The starting design was a 118-residue nanobody (VHH) modelled against Immunity protein 22, a bacterial protein.

Target sequence: MEQEGFVSVWAGVFETDQALKEYFDDIAGRDISPFSLDFFDGCDIYPFDIDFSERSVHEFTTDPEVLVCHYSEGTAIGPELKKLFPQGLEQPCNTAILVYNYRYDPEESGFNPNAPVTFLGAVPCDLD

Starting nanobody: QVQLQESGGGLVQAGGSLRLSCAASGSISSVVEMGWYRQAPGKEREFVAAILSNGRLDYADSVKGRFTISRDNAKNTVYLQMNSLKPEDTAVYYCAVLTTGPSVKEYWGQGTQVTVSS

Co-folded model of the target and the binder:
């Protein structure tokens, strides 16, 4: 649900930035994306404000702070993710998906356990 | 890799019925959807019907009420029951599977001809 002061974070592995882009593309004009199908039960192509999100492919890491260091609010988000994953991520990831002013709850809509990304958590993040 | 085997096409008179089958084999993890597309001569390939991973069924407007898609998960097989067939349904029908992973992948069968005569 939209909620100011939070960011929802997923992490995973994509071969290229184009592969990541395709994960958010409309499926055959039916107004859904693979991402929305995996985490939002296919409710719209983006059931959040796409302009308040960031995603890109970077280096592989198990360190949550390195995972988000390239993003606009990485310095604020990294330490919060480290609290959730003090031993690091279970597997190396090269991609994070950040949805600002959104507090995702995987129990509300369910999610695809075979998705190419894993929801790490929603953490405090003020956009000022 | 995913391999798709279609069957059930053929020649049928208008108003008739056919049932298409598509069996999927190989590494079938992270399926987003399984479904059917068709291509008539001189036309672009168009969406017909799909079952999404969340169980949602999607149909093109041109086939709603006449076609029914279903799935047998134990056999990794999807079916398309086509009733009240019209000459404009004449096309090669392709089974398609969309998967996710490090990239989004589309897998296509070789197609099966459906011909509807007047």
């Amino acid at each position: 649900m939209e909620q100011e002061g939070f960011v929802s974070v997923w992490a995973g592995v994509f071969e290229t930035d184009q592969a990541l882009k395709e994960y958010f593309d409309d499926i055959a004009g039916r107004d859904i994306s693979p991402f929305s199908l995996d985490f939002f039960d296919g409710c719209d192509i983006y059931p959040f404000d796409i302009d308040f999100s960031e995603r890109s492919v970077h280096e592989f890491t198990t360190d949550p702070e390195v995972l988000v260091c390239h993003y606009s609010e990485g310095t604020a988000i990294g330490p919060e993710l480290k609290k959730l994953f003090p031993q690091g991520l279970e597997q190396p990831c090269n991609t994070a998906i950040l949805v600002y002013n959104y507090r995702y709850d995987p129990e509300e809509s369910g999610f695809n356990p075979n998705a190419p990304v894993t929801f790490l958590g929603a953490v405090p993040c003020d956009l000022d | 890799q995913v391999q798709l085997q279609e069957s059930g096409g053929g020649l049928v008179q208008a108003g008739g019925s056919l049932r298409l089958s598509c069996a999927a084999s190989g590494s079938i993890s992270s399926v987003v959807e399984m479904g059917w597309y068709r291509q008539a001569p001189g036309k672009e390939r168009e969406f017909v019907a799909a079952i999404l991973s969340n169980g949602r069924l999607d149909y093109a407007d041109s086939v709603k009420g006449r076609f029914t898609i279903s799935r047998d998960n134990a056999k990794n097989t999807v079916y398309l029951q086509m009733n009240s067939l019209k000459p404009e349904d004449t096309a090669v029908y392709y089974c398609a599977v969309l998967t996710t992973g490090p990239s989004v992948k589309e897998y296509w069968g070789q197609g099966t001809q459906v011909t509807v005569s007047s």

Residues are numbered sequentially along each chain, not by an antibody scheme. All structures and effects described here are predictions from a structural model, plausible but not verified by experiment.

The nanobody sat with all three CDR loops on the target. Its E33 and D58 formed salt bridges with target R30, and its framework residue F47 lay against the same arginine. In CDR2, L52 and N54 rested on target L37, while N54 and R56 hydrogen-bonded to target D41 and G42, respectively. In CDR1, S30 reached the backbone of target N114. CDR3 stretched across target E15, E22, Y23, I27 and P116.

## Candidate 1: position 56

The substitution was R to H at position 56, in CDR2, where the arginine had hydrogen-bonded to the backbone of target G42. It was predicted to be strongly deleterious, and the starting design remained the running best. The nanobody could no longer be placed reliably on the target. Histidine is shorter and mostly uncharged, so it may have failed to replace the arginine's bond, with nothing else in this design to compensate.

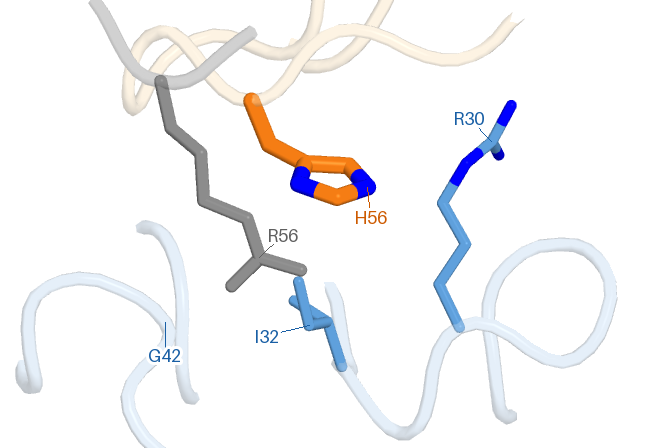
R to H at binder position 56, with the old side chain in gray, the new one in orange, and target R30, I32 and G42 in blue. These views use one predicted model apiece and draw its polar contacts as dashes; the discussion ignores those that don't recur across predictions.

## Candidate 2: position 53

This candidate changed S to A at position 53, a CDR2 residue that had only grazed target L37. Predicted affinity decreased sharply, and the substitution was dropped. No dependable binding mode emerged. So slight a contact did not explain the loss, though the serine hydroxyl may have helped shape the CDR2 turn.

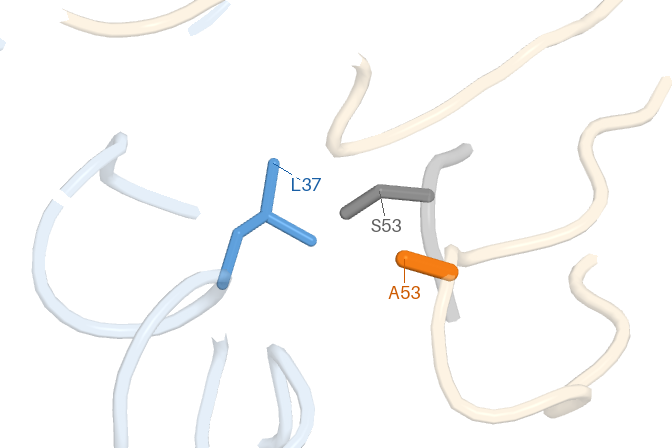
S to A at binder position 53, shown with target L37.

## Candidate 3: position 30

In CDR1, the substitution was S to A at position 30, whose serine had hydrogen-bonded to the backbone of target N114. The change was predicted to be highly deleterious and was not kept. The arrangement of the complex became uncertain. Alanine has no hydroxyl, and the starting design probably depended on that polar link to the target loop.

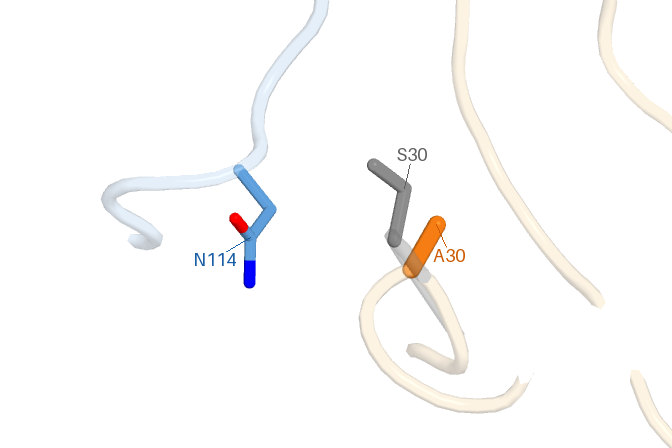
S to A at binder position 30, shown with target N114.

## Candidate 4: position 58

D to N at position 58 replaced the CDR2 aspartate that had lain against target R30 and formed a salt bridge with it. Predicted affinity fell far below that of the running best, which stayed in place. The model found no convincing placement for this candidate. Asparagine is nearly the same size as aspartate but neutral, which suggested that the negative charge facing the arginine mattered.

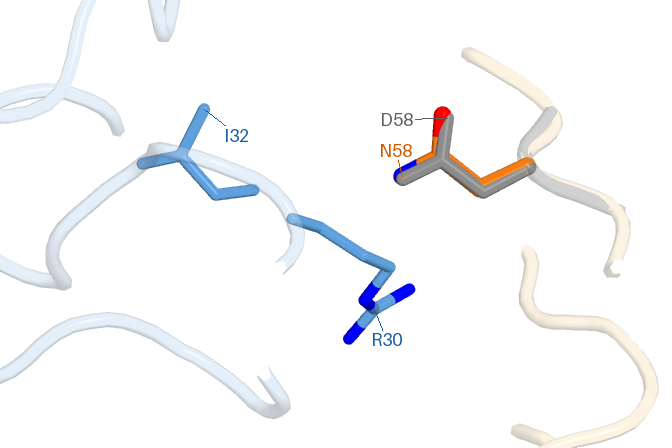
D to N at binder position 58, with the variant laid onto the earlier design's pose beside target R30 and I32.

## Candidate 5: positions 56 and 101

Two substitutions came together: R to H at position 56 in CDR2, and G to S at position 101 in CDR3. The arginine had bonded to the backbone of target G42, and the glycine had made only glancing contact with target V13, F14 and P116. The pair was predicted to be beneficial, and this candidate became the running best.

The nanobody shifted on the target, with H56 settling against target D41 and S101 against target P116. Binder V32, E33 and Y37 gained contacts with target N112, L37 and A28, respectively. In exchange, binder N54 lost its bond to the backbone of target D41, L98 loosened from target I27, and T100 left target P116.

This candidate differed from candidate 1 only at position 101, so the serine made the difference when H56 was present. It may have steadied CDR3, being less flexible than glycine and offering a side chain to the target proline. Whether the histidine added anything remained unresolved.

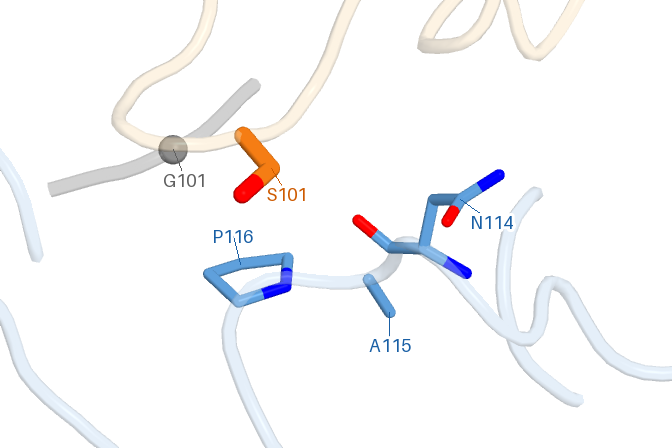
G to S at binder position 101, shown with target N114, A115 and P116.

## Candidate 6: position 98

The substitution was L to I at position 98, in CDR3, where the leucine lightly brushed target I27 and L37. Predicted affinity decreased greatly, so the leucine stayed. The isoleucine did pack against target I27, but binder E33 lost contact with target L37, as did binder H56 with target D41. Its branch near the backbone may have nudged the interface out of register, at a cost greater than the local gain.

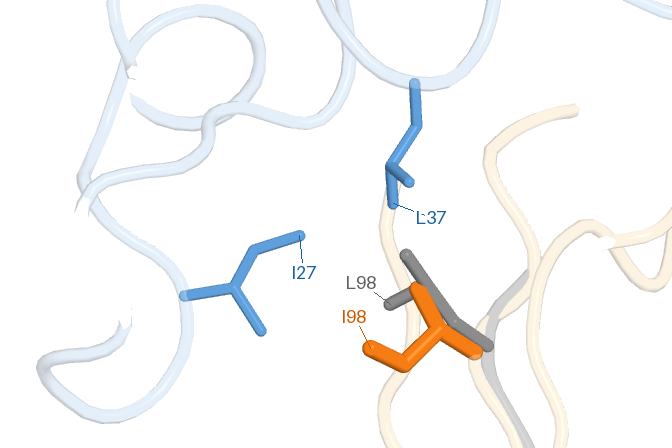
L to I at binder position 98, shown with target I27 and L37.

## Candidate 7: positions 50 and 54

This candidate combined A to D at position 50 with N to K at position 54, both in CDR2. The alanine had scarcely reached target R30, and the asparagine had hydrogen-bonded to target D41. Together they were predicted to be deleterious, and neither was carried forward.

Both new residues formed salt bridges, D50 with target R30 and K54 with target D41, and the lysine also touched target G110. Around them, binder L52 moved from target D41 to G42, and binder H56 picked up target C43. Packing was lost between binder E33 and target L37 and between binder Y37 and target R30. The cost of burying new charges, or of crowding another acid near binder E33 and D58, may have outweighed the bridges. Neither substitution could be blamed individually.

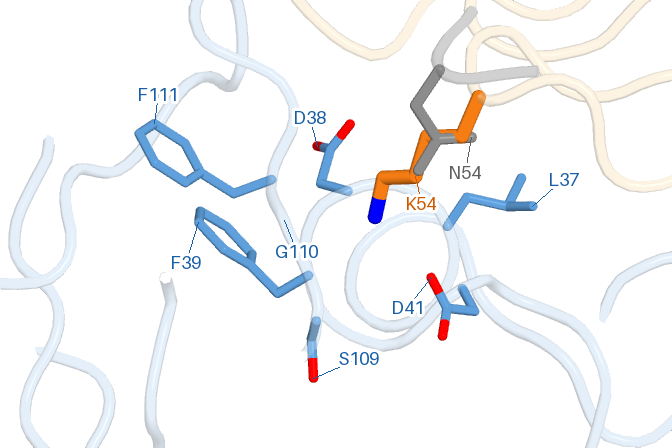
N to K at binder position 54, shown with target L37, D38, F39, D41, S109, G110 and F111.

## Candidate 8: positions 33 and 58

E to Y at position 33, in CDR1, was paired with D to E at position 58, in CDR2. Both original acids had formed salt bridges with target R30, and the glutamate had also touched target L37. A large decrease in affinity was predicted, and the pair was discarded. No well-defined complex resulted. Replacing one acid with a bulky ring while lengthening the other plausibly spoiled the fit around the arginine, although the two effects could not be separated.

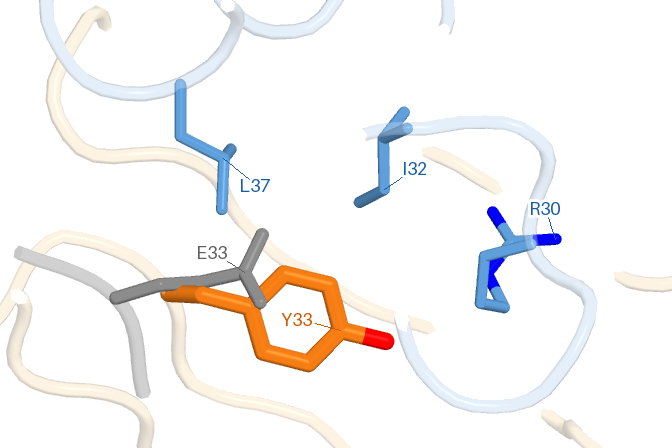
E to Y at binder position 33, shown with target R30, I32 and L37.

## Candidate 9: position 98

The substitution was L to T at position 98, the CDR3 leucine in marginal contact with target I27 and L37. It was predicted to be neutral, and the running best was unchanged. The threonine rested against target L37. Threonine branches near the backbone just as isoleucine does, so branching alone could not explain candidate 6. Isoleucine's combination of branching and greater bulk seemed the likelier problem.

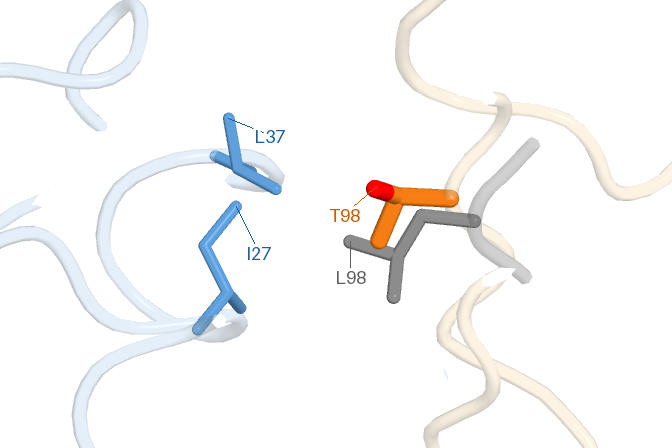
L to T at binder position 98, shown with target I27 and L37.

## Candidate 10: positions 100 and 101

In CDR3, T to S at position 100 came with S to G at position 101. The threonine had packed against target Y23, P34 and D38 and hydrogen-bonded to that aspartate, while the serine had lain on target P116. Predicted affinity decreased steeply, and both substitutions were rejected.

The model could not settle on a binding mode. Trimming both side chains probably removed packing and loosened the loop. The candidate also restored the pairing of binder H56 and G101 that had fared badly in candidate 1, so it said little about serine at position 100 itself.

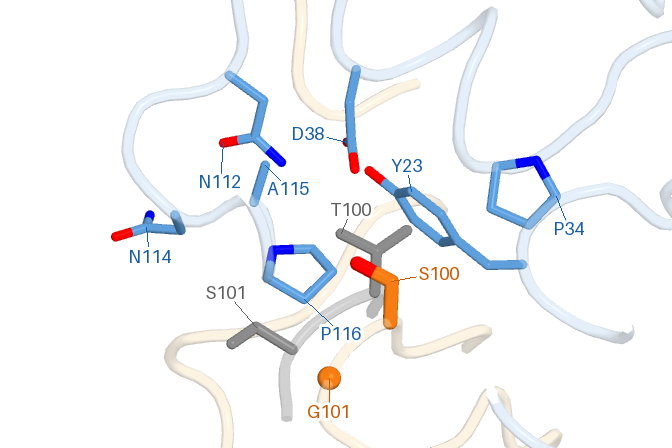
T to S at binder position 100 and S to G at position 101, shown with target Y23, P34, D38, N112, N114, A115 and P116.

## Candidate 11: position 32

V to T at position 32 changed a CDR1 valine that had packed against target L37 and N112. Predicted affinity was essentially unchanged, and the running best kept its valine. The similarly shaped threonine still touched target L37 and added hydrogen bonds to target D38 and N112. Those bonds may have only repaid the cost of taking a hydroxyl out of water.

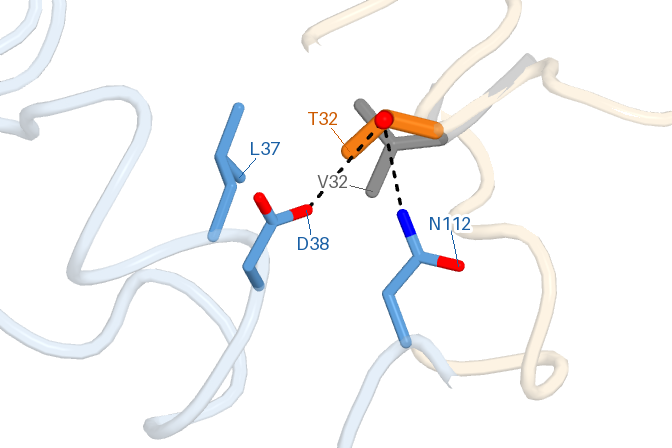
V to T at binder position 32, shown with target L37, D38 and N112.

## Candidate 12: position 52

This candidate carried L to I at position 52, in CDR2, where the leucine had rested on target L37 and D41. The effect was predicted to be neutral, and the substitution was not adopted. Isoleucine kept the same partners, and binder L98 gained contact with target I27. This patch appeared to accept either shape of aliphatic side chain.

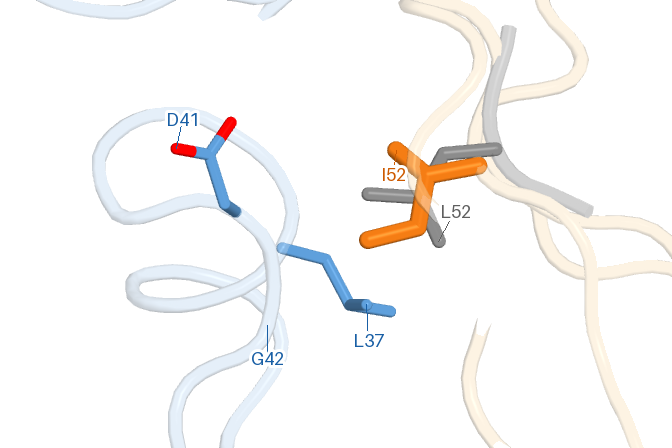
L to I at binder position 52, shown with target L37, D41 and G42.

## Candidate 13: position 100

The substitution was T to P at position 100, the CDR3 threonine that lay against target Y23, P34 and D38 and hydrogen-bonded to the last of these. It was predicted to be severely deleterious and was set aside. No trustworthy complex was obtained. Proline lacks both the hydroxyl and the backbone NH, and it restricts the backbone, so it may have broken the bond and distorted the loop at once.

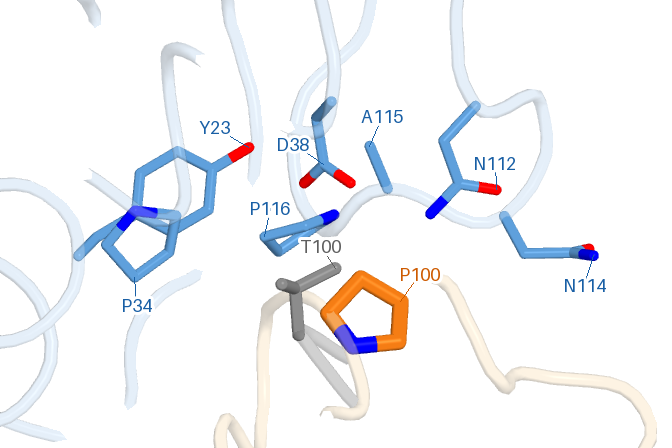
T to P at binder position 100, with the variant laid onto the earlier design's pose among target Y23, P34, D38, N112, N114, A115 and P116.

## Candidate 14: position 99

T to I at position 99 altered a CDR3 residue that had no consistent contact with the target. Predicted affinity increased, and this candidate became the running best. The isoleucine had no stable target partner either, so the contacts did not explain the gain. The larger, nonpolar side chain may have supported CDR3 from within the nanobody.

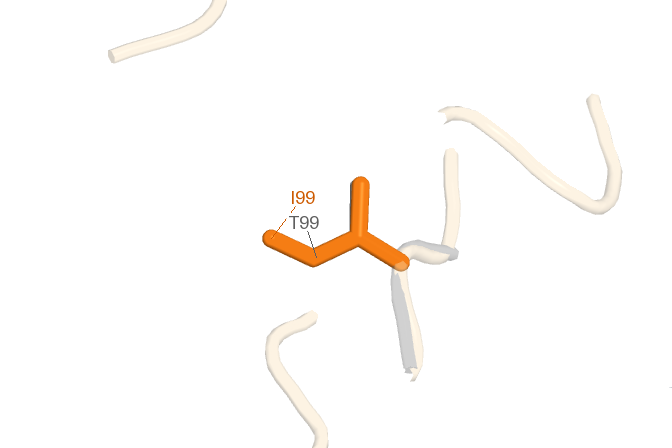
T to I at binder position 99, with no target residue close enough to be drawn.

## Candidate 15: position 32

V to T at position 32 was tried again, now alongside binder I99. In this background the CDR1 valine had packed against target N112. The substitution was predicted to be beneficial and was carried forward.

The threonine touched target L37 and hydrogen-bonded to target N112. Binder L98 gained packing against target I27 and A28, and binder T100 gained a bond to target N112 while losing contact with target Y23. A backbone hydrogen bond from binder S29 to target N114 was also lost. Because the same substitution had been neutral in candidate 11, its value appeared to depend on binder I99, perhaps through the way CDR1 and CDR3 settled together.

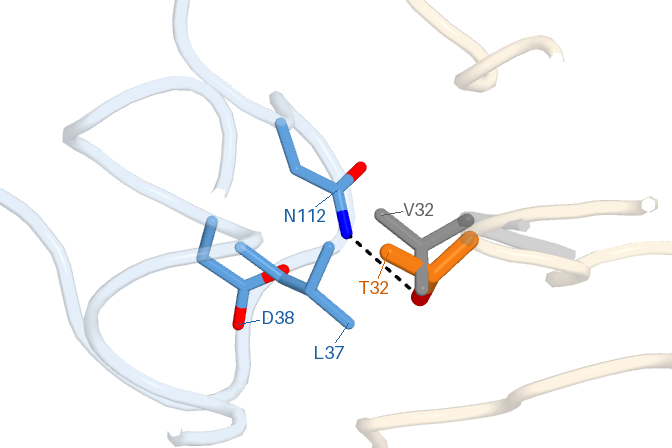
V to T at binder position 32, drawn with target L37, D38 and N112.

## The resulting design

Candidate 15 was the overall best, with a predicted affinity far above that of the start and a confidently modelled interface. It carried V to T at position 32, R to H at position 56, T to I at position 99 and G to S at position 101.

Final nanobody: QVQLQESGGGLVQAGGSLRLSCAASGSISSVTEMGWYRQAPGKEREFVAAILSNGHLDYADSVKGRFTISRDNAKNTVYLQMNSLKPEDTAVYYCAVLITSPSVKEYWGQGTQVTVSS

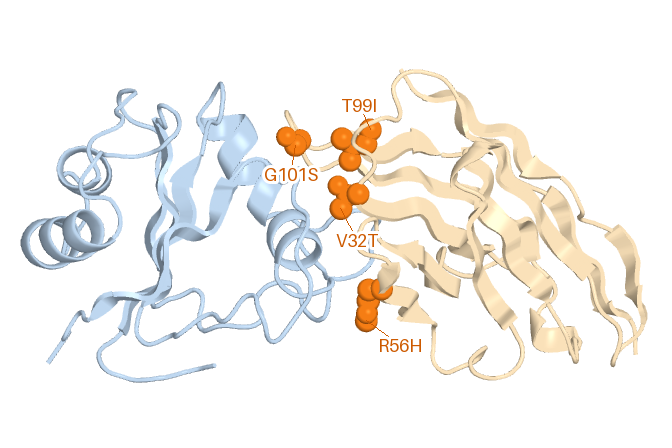
The whole final complex, with the target in pale blue, the binder in pale orange, and the side chains that differ from the start as orange spheres.

## What the target wanted from a binder

The predictions favored acids at binder positions 33 and 58 to hold target R30, with the framework aromatics Y37 and F47 alongside. Near target L37 and D41, they accepted leucine or isoleucine at binder position 52, with polar N54 and H56 beside it.

Along target D38 and the loop from N112 to P116, they favored small hydroxyl-bearing side chains on the binder: T100, S101 and, once isoleucine occupied position 99, T32. Binder L98, V104, E106 and W108 covered the largely nonpolar patch around target I27 and A28. Of these, only position 98 was varied, and it tolerated threonine but not isoleucine.

The predictions argued against neutralizing binder D58, reshaping both acids around target R30 together, placing proline at position 100, or combining H56 with glycine at position 101. Removing the hydroxyl of binder S30 or S53 was also costly, at least in the starting design. Adding charges at positions 50 and 54 together was disfavored despite the new salt bridges, so an extra contact was not in itself enough to raise predicted affinity.